Varying a Minibinder Against a DUF1441 Protein

The target is a DUF1441 domain-containing protein from Chromobacteriaceae, and the binder is a 78-residue minibinder.

Target sequence: MRALLDYLNTCCLSESQLLFRCGLTPERLEALQREGRAPLPSYRLRCAGAVTSFFGEHALEGELAWYPQAMAEWLIAAEHADAAALRAHFERRYRAELARLTEQGLAVEPAGGLDEEWAHFLAGTYGVCTRHGRVEQIAAKGAMVALIDRLTERQARVSLPAPELALLRRAVDLLDEVEAWFAPHERAASSRARCVDGVRRRYLGGGA

Starting design: MKEAKRMLEKFKRLFQFEYEEGNIDQMEGAHSFLAALGEDVIQEAKDNGEDPDEVQEFRQLLDQALEDFKDKIEEMKS

Backbone model:
């Protein structure tokens, strides 16, 4: 409980923090989500327990929500654009980031359609697995996992030639920068454990 | 252009909050998002035939805000 709440309150925004920063009501946020203009929560915590103060004990049940930190800027934009414009904005930034990485020599495959990525964005998935939920981080994470898996052949290769090892190191360093730290209960199954920590240990001299 | 100016003021308030909290990653995020979104807003205003003087006024406000954000980001990095 404490470790999870420390993670969520450090690396994410609670719904109340988000609404305060954006000047929005819960009802307005729900409307944007129903209209496909804003993502659903990345974490929902259902709890039952008791709160105790000077006034005694009160039993309670409830659900709390957390969002990635970049949700605040997204919501400001979402009040001023419809769902189609917001999706076009997401796709333009996504493709621009892939182009930027290609120009840096990271051997990134071009994006096809982005239907699944937009659906994952609206589902809140990227707040679980990216550092802040920002579109560029979403694009870079996907591209670097794919590149790492290609270079290592999903870690079936025993060793890599020096040029490929240099490229692998660059890909792992960028992935480390853009993906989440992950919640304590999710870390062992995460792409961070597999593609950053594991790849460093196996191929890159153990920079964990 | 009233809606665009209102949006810009909300971004400025978000940025100021992150600056006071020392959250440099969020400051950079707000800067980059506003830069991209602001260009979309200006292009849409031109396409819709808004008064060119009002579009230019918004451009000046946007550019000033982005420069102010950039200066504070550099200050925090030094």
């Amino acid at each position: 409980m404490r470790a999870l709440l420390d993670y969520l309150n450090t690396c994410c925004l609670s719904e109340s923090q988000l609404l305060f920063r954006c000047g929005l009501t819960p009802e307005r946020l729900e409307a944007l989500q129903r209209e496909g203009r804003a993502p659903l929560p990345s974490y929902r915590l259902r709890c039952a327990g008791a709160v105790t103060s000077f006034f005694g004990e009160h039993a309670l049940e409830g659900e709390l929500a957390w969002y990635p930190q970049a949700m605040a800027e997204w919501l400001i934009a979402a009040e001023h654009a419809d769902a189609a414009a917001l999706r076009a904005h997401f796709e333009r930034r996504y493709r621009a980031e892939l182009a930027r990485l290609t120009e840096q020599g990271l051997a990134v495959e071009p994006a096809g359609g982005l239907d699944e990525e937009w659906a994952h964005f609206l589902a809140g998935t990227y707040g679980v697995c990216t550092r802040h939920g920002r579109v560029e981080q979403i694009a870079a994470k996907g591209a670097m996992v794919a590149l790492i898996d290609r270079l290592t052949e999903r870690q079936a290769r025993v060793s890599l030639p020096a040029p490929e090892l240099a490229l692998l190191r660059r890909a792992v360093d960028l992935l480390d920068e853009v993906e989440a730290w992950f919640a304590p209960h999710e870390r062992a199954a995460s792409s961070r454990a597999r593609c950053v920590d594991g790849v460093r240990r196996r191929y890159l001299g153990g920079g964990a | 252009m009233k809606e665009a100016k209102r949006m810009l003021e909300k971004f400025k308030r978000l940025f100021q909050f992150e600056y006071e909290e020392g959250n440099i990653d969020q400051m950079e995020g707000a800067h980059s998002f506003l830069a991209a979104l602001g260009e979309d807003v200006i292009q849409e205003a031109k396409d819709n035939g808004e008064d060119p003087d009002e579009v230019q006024e918004f451009r000046q406000l946007l550019d000033q805000a982005l420069e102010d954000f950039k200066d504070k980001i550099e200050e925090m990095k030094s």

All structures here, and every verdict on whether a change helps, harms or preserves binding, are computed rather than measured.

The starting design rests two helices on a mostly helical patch. On binder helix 1, M7 touches target H80, while K10, F11 and L14 gather around target I76, and F17 and E18 meet target R21. On binder helix 2, Q26 hydrogen-bonds to target Q69, H132 and R134. Farther along, the binder's F33 and L37 cover target A77, and its D40 reaches target H89 and R92.

Each round makes one change to the parent sequence, meaning the best design so far, and is judged against it.

1. D40E lengthens the helix 2 aspartate that hydrogen-bonds to target H89 and forms a salt bridge with target R92. The modelled interface improves, and D40E joins the parent sequence. Glutamate keeps both interactions and also lies against both partners, so its extra methylene probably adds close contact while preserving the charge pairing.

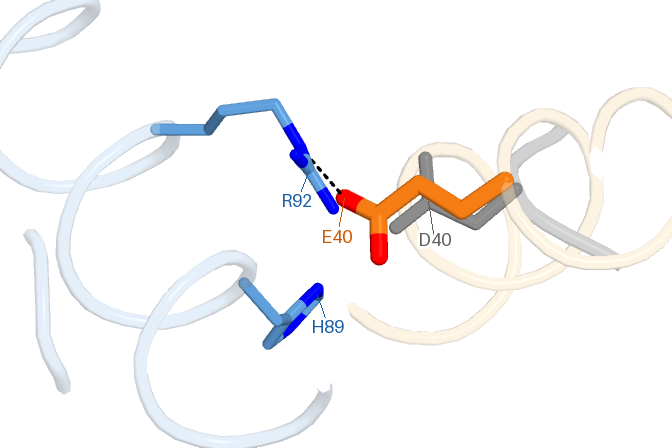
D40E beside target H89 and R92, with the old side chain in gray, the new one in orange and target residues in blue. These views use one predicted model apiece and draw its polar contacts as dashes; the text follows the consensus of the predictions, so the two can differ.

2. R6N puts a short amide in place of a helix 1 arginine that leans on target H80. Predicted affinity is about the same, and the parent sequence keeps R6. Asparagine only grazes the histidine, suggesting that the arginine's contact contributes little.

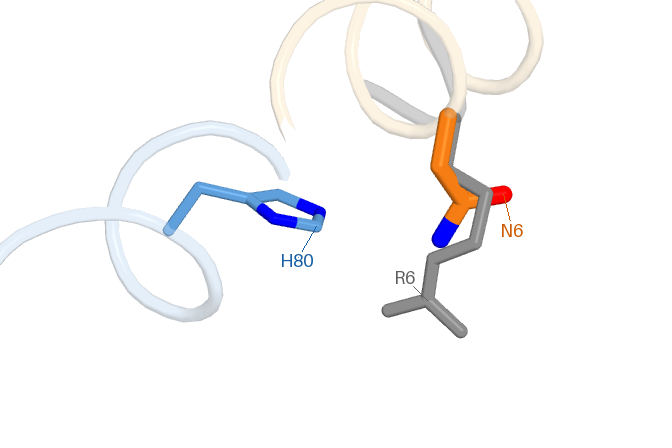
R6N, shown with target H80.

3. Q26I replaces the helix 2 glutamine that hydrogen-bonds to target Q69 and to the target's loop residues H132 and R134. Computed binding goes down, so Q26 stays. Isoleucine touches target Q69 and H132, but its side chain cannot form hydrogen bonds. Binder A30 also loses its backbone hydrogen bond to target E73. A new one from binder D25 to target R134 apparently cannot make up for the lost polar network.

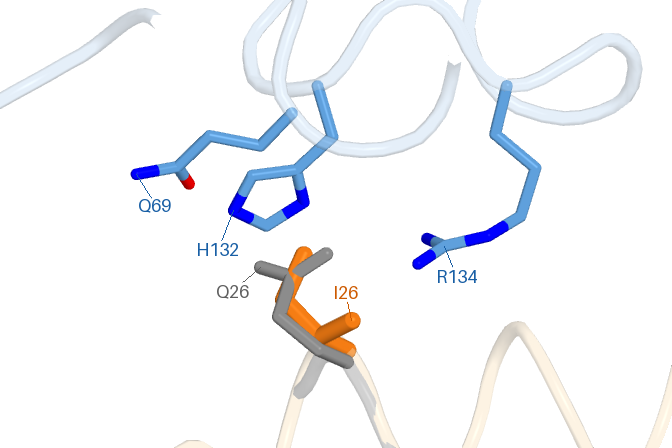
Q26I among target Q69, H132 and R134.

4. K10V alters a helix 1 lysine that lies along target I76 and pairs its charge with target E79. The variant is expected to be a much weaker binder and is set aside. Valine still meets target I76, and binder A36 gains contact with target R93, but the salt bridge is gone, which is the likeliest cost.

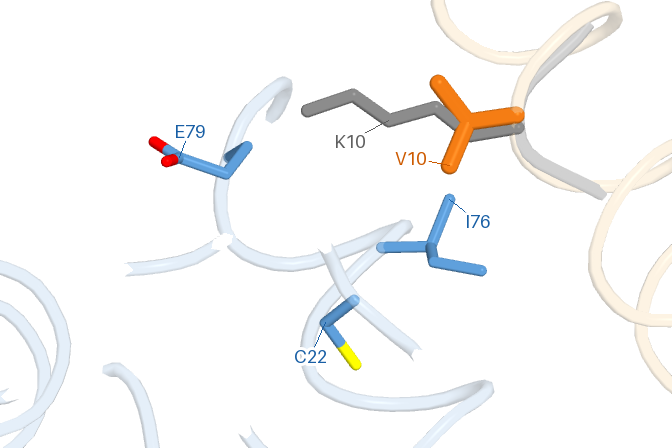
K10V with target C22, I76 and E79.

5. F33D puts an acid where a helix 2 phenylalanine nestles among target E73, W74, A77, H89 and R93. Predicted affinity decreases sharply, and F33 is retained. Aspartate forms salt bridges with target R93 and R134, yet sits near the negative charges of target E73 and E136. Repulsion and the loss of most of the ring's contacts probably outweigh the new pairings.

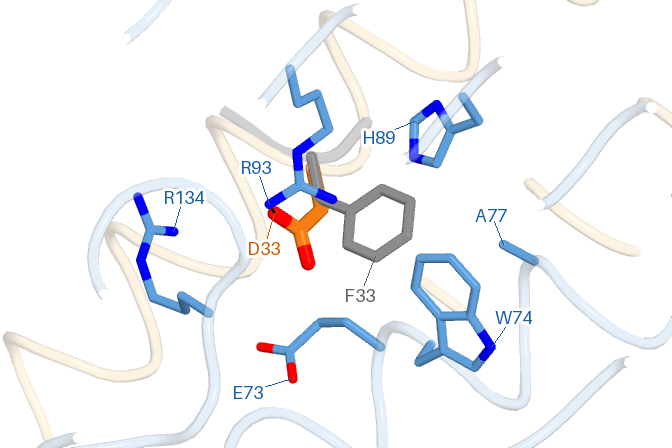
F33D surrounded by target E73, W74, A77, H89, R93 and R134.

6. F33Y adds a hydroxyl to that same ring, in its pocket around target W74 and A77. The modelled interface deteriorates badly, leaving the parent sequence as it was. Tyrosine touches the same residues as phenylalanine, so the contacts do not explain the result. One possibility is that the pocket lacks room or a hydrogen-bond partner for the hydroxyl.

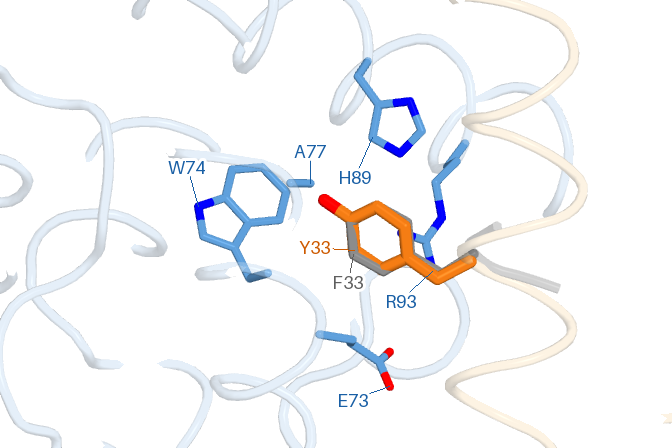
F33Y with target E73, W74, A77, H89 and R93.

7. E40T exchanges the glutamate engaging target H89 and R92 for a short, neutral, polar residue. By the model, this variant is less likely to bind, and E40 remains. Threonine touches and hydrogen-bonds to target R92, but gives up the salt bridge and the hold on target H89. Both reach and charge seem to matter here.

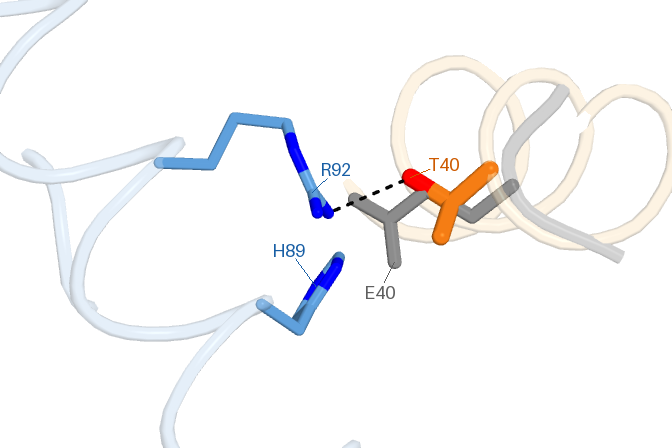
E40T next to target H89 and R92.

8. K10F places an aromatic ring where the binder's lysine meets target I76 and E79. Predicted affinity decreases, and the change is dropped. Like valine, phenylalanine keeps the contact with target I76 but cannot pair with target E79, again pointing to the charge. The contacts leave open why it costs less than valine.

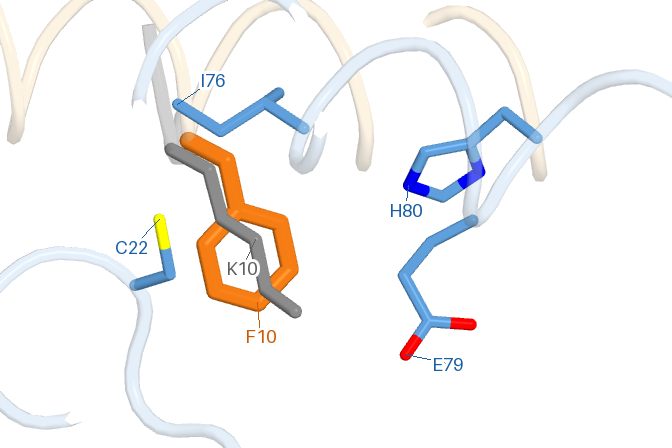
K10F near target C22, I76, E79 and H80.

9. F33W enlarges the ring held among target E73, W74, A77, H89 and R93. Computed binding goes down steeply, so phenylalanine stays. Tryptophan reaches the same residues, and binder K10 gains a hydrogen bond to the backbone of target C22. However, binder A30 loses its bond to target E73, and binder L37 and E40 lose close contact with target H89 and R92, respectively. The bulkier ring may keep helix 2 from settling.

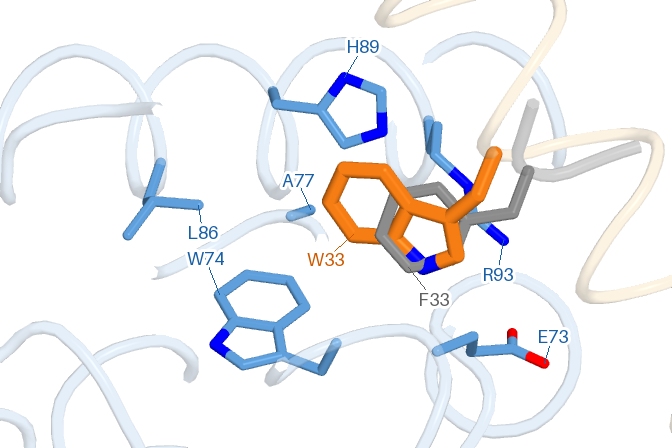
F33W amid target E73, W74, A77, L86, H89 and R93.

10. E40L substitutes a hydrocarbon side chain for the glutamate bonded to target H89 and R92. A far weaker binder is expected, and the parent sequence keeps E40. Leucine hardly reaches either residue. It lacks even the hydrogen bond that threonine offers, which may explain the larger penalty.

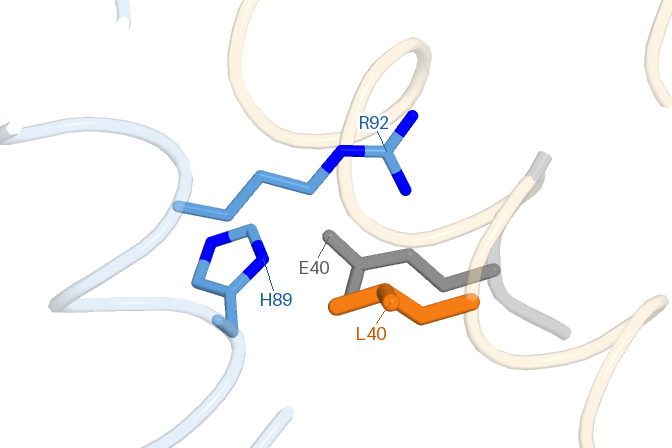
E40L alongside target H89 and R92.

11. F17I trades the helix 1 ring resting on target R21 for a smaller, branched side chain. Predicted affinity increases, and F17I is carried forward with D40E. Isoleucine contacts both F20 and R21 of the target. Binder R13 now hydrogen-bonds to the backbone of those residues, and binder E21 forms a salt bridge with target R21. Removing the ring plausibly lets this stretch of helix fit more closely.

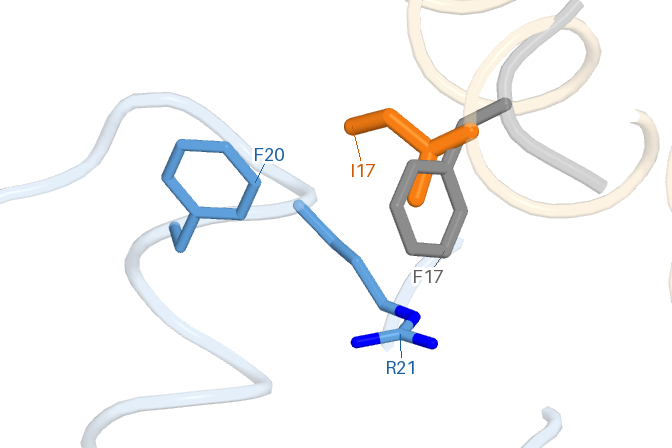
F17I against target F20 and R21.

12. L14D introduces a charge at the helix 1 leucine that touches target R21, A72, E73 and I76. The model makes this variant far less likely to bind, and it is discarded. The binder adopts a different pose, with the aspartate pairing with target R2 and lying near the like-charged target D6. The original site probably cannot accommodate an acid between nonpolar side chains and target E73.

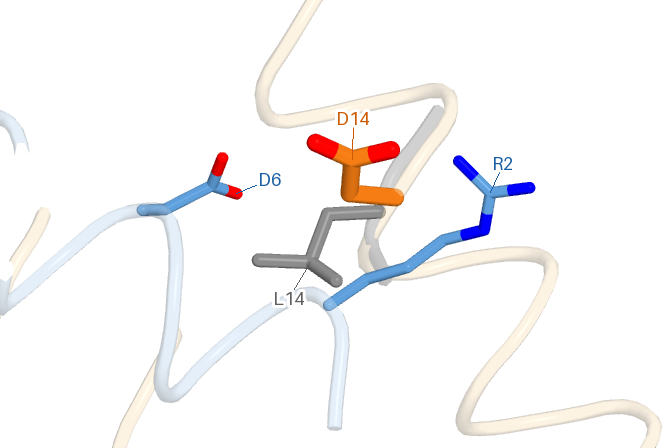
L14D with target R2 and D6, the old binder overlaid on the variant's pose.

13. L14Y puts a large aromatic residue at that leucine, among target R21, A72, E73 and I76. Computed binding holds roughly steady, and L14 stays. Tyrosine keeps the same neighbors, suggesting that this position needs nonpolar surface but allows some freedom of shape.

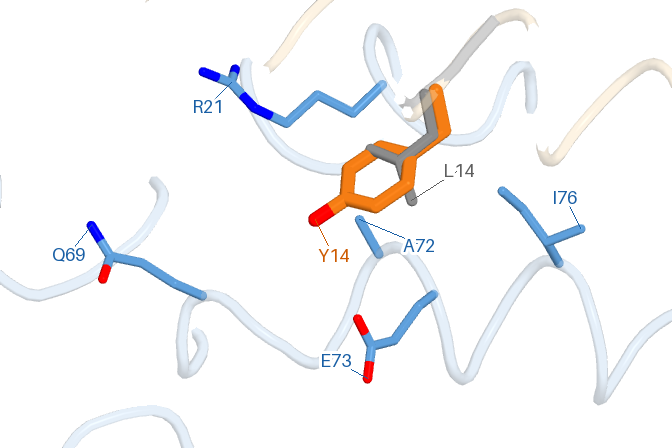
L14Y among target R21, Q69, A72, E73 and I76.

14. I17Y brings a ring to the spot where isoleucine contacts target F20 and R21. The modelled interface deteriorates, so I17 is kept. Tyrosine touches only target R21, binder R13 loses its hydrogen bonds to the target backbone, and binder L14 parts from target R21. The resemblance to phenylalanine supports the idea that a ring here obstructs its neighbors.

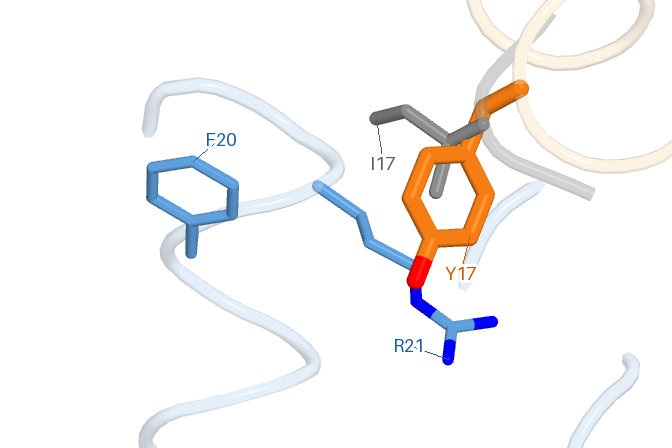
I17Y beside target F20 and R21.

15. K2E reverses the charge of a lysine near the start of helix 1 that has no lasting contact with the target. Predicted affinity is essentially unchanged, and the change is not adopted. Glutamate likewise finds no partner. The backbone hydrogen bond from binder A30 to target E73 disappears, suggesting that this bond alone matters little.

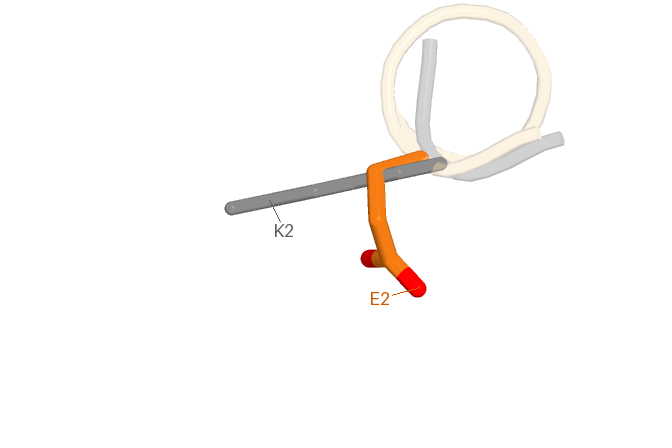
K2E, with no target residue near enough to draw.

16. L37F enlarges a helix 2 leucine that, in the parent sequence, touches target A77. Computed binding goes up, and the change is kept. Phenylalanine spans target A77, H80, A81 and H89, while binder V41 gains contact with target H80. The ring likely fills space that leucine leaves open, offering a broad surface to the histidines.

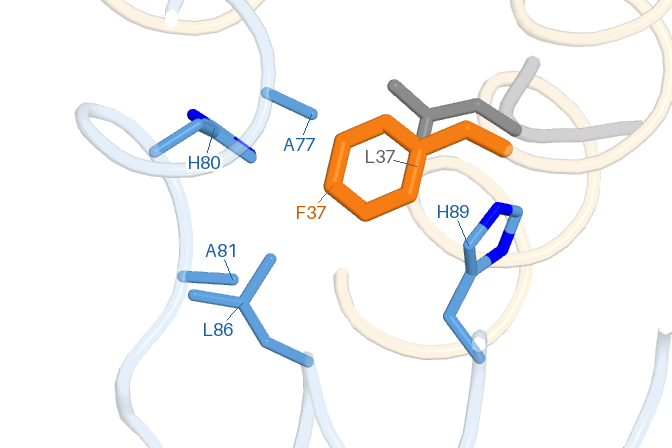
L37F with target A77, H80, A81, L86 and H89.

The best design of the series is F17I+L37F+D40E. It is expected to be a much stronger binder than the starting design, and its interface is predicted with confidence.

Final design: MKEAKRMLEKFKRLFQIEYEEGNIDQMEGAHSFLAAFGEEVIQEAKDNGEDPDEVQEFRQLLDQALEDFKDKIEEMKS

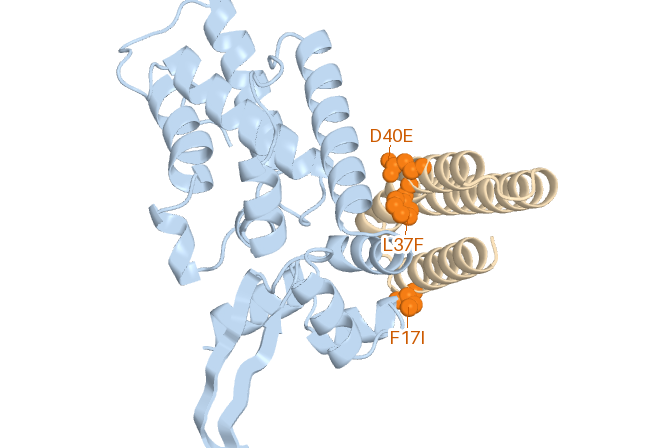
The whole final complex, with the target in pale blue, the binder in pale orange and the side chains that differ from the start as orange spheres.

Against this target, the predictions favor a closely fitted hydrophobic center bordered by specific polar contacts. On binder helix 2, that means phenylalanines at 33 and 37 around target A77, a glutamine at 26 to bond with target Q69, H132 and R134, and a long acidic side chain at 40 for target H89 and R92. On binder helix 1, they favor lysine at 10 opposite target E79, leucine or tyrosine at 14 against target I76, and a compact, branched hydrophobic residue at 17 beside target F20 and R21.

They disfavor acids at binder positions 14 and 33, nonpolar replacements at 10, 26 and 40, and rings at 17. Aromatic size has to be matched to each site: a ring is predicted to help at 37 and is tolerated at 14, while at 33 even tyrosine and tryptophan are poor substitutes for phenylalanine.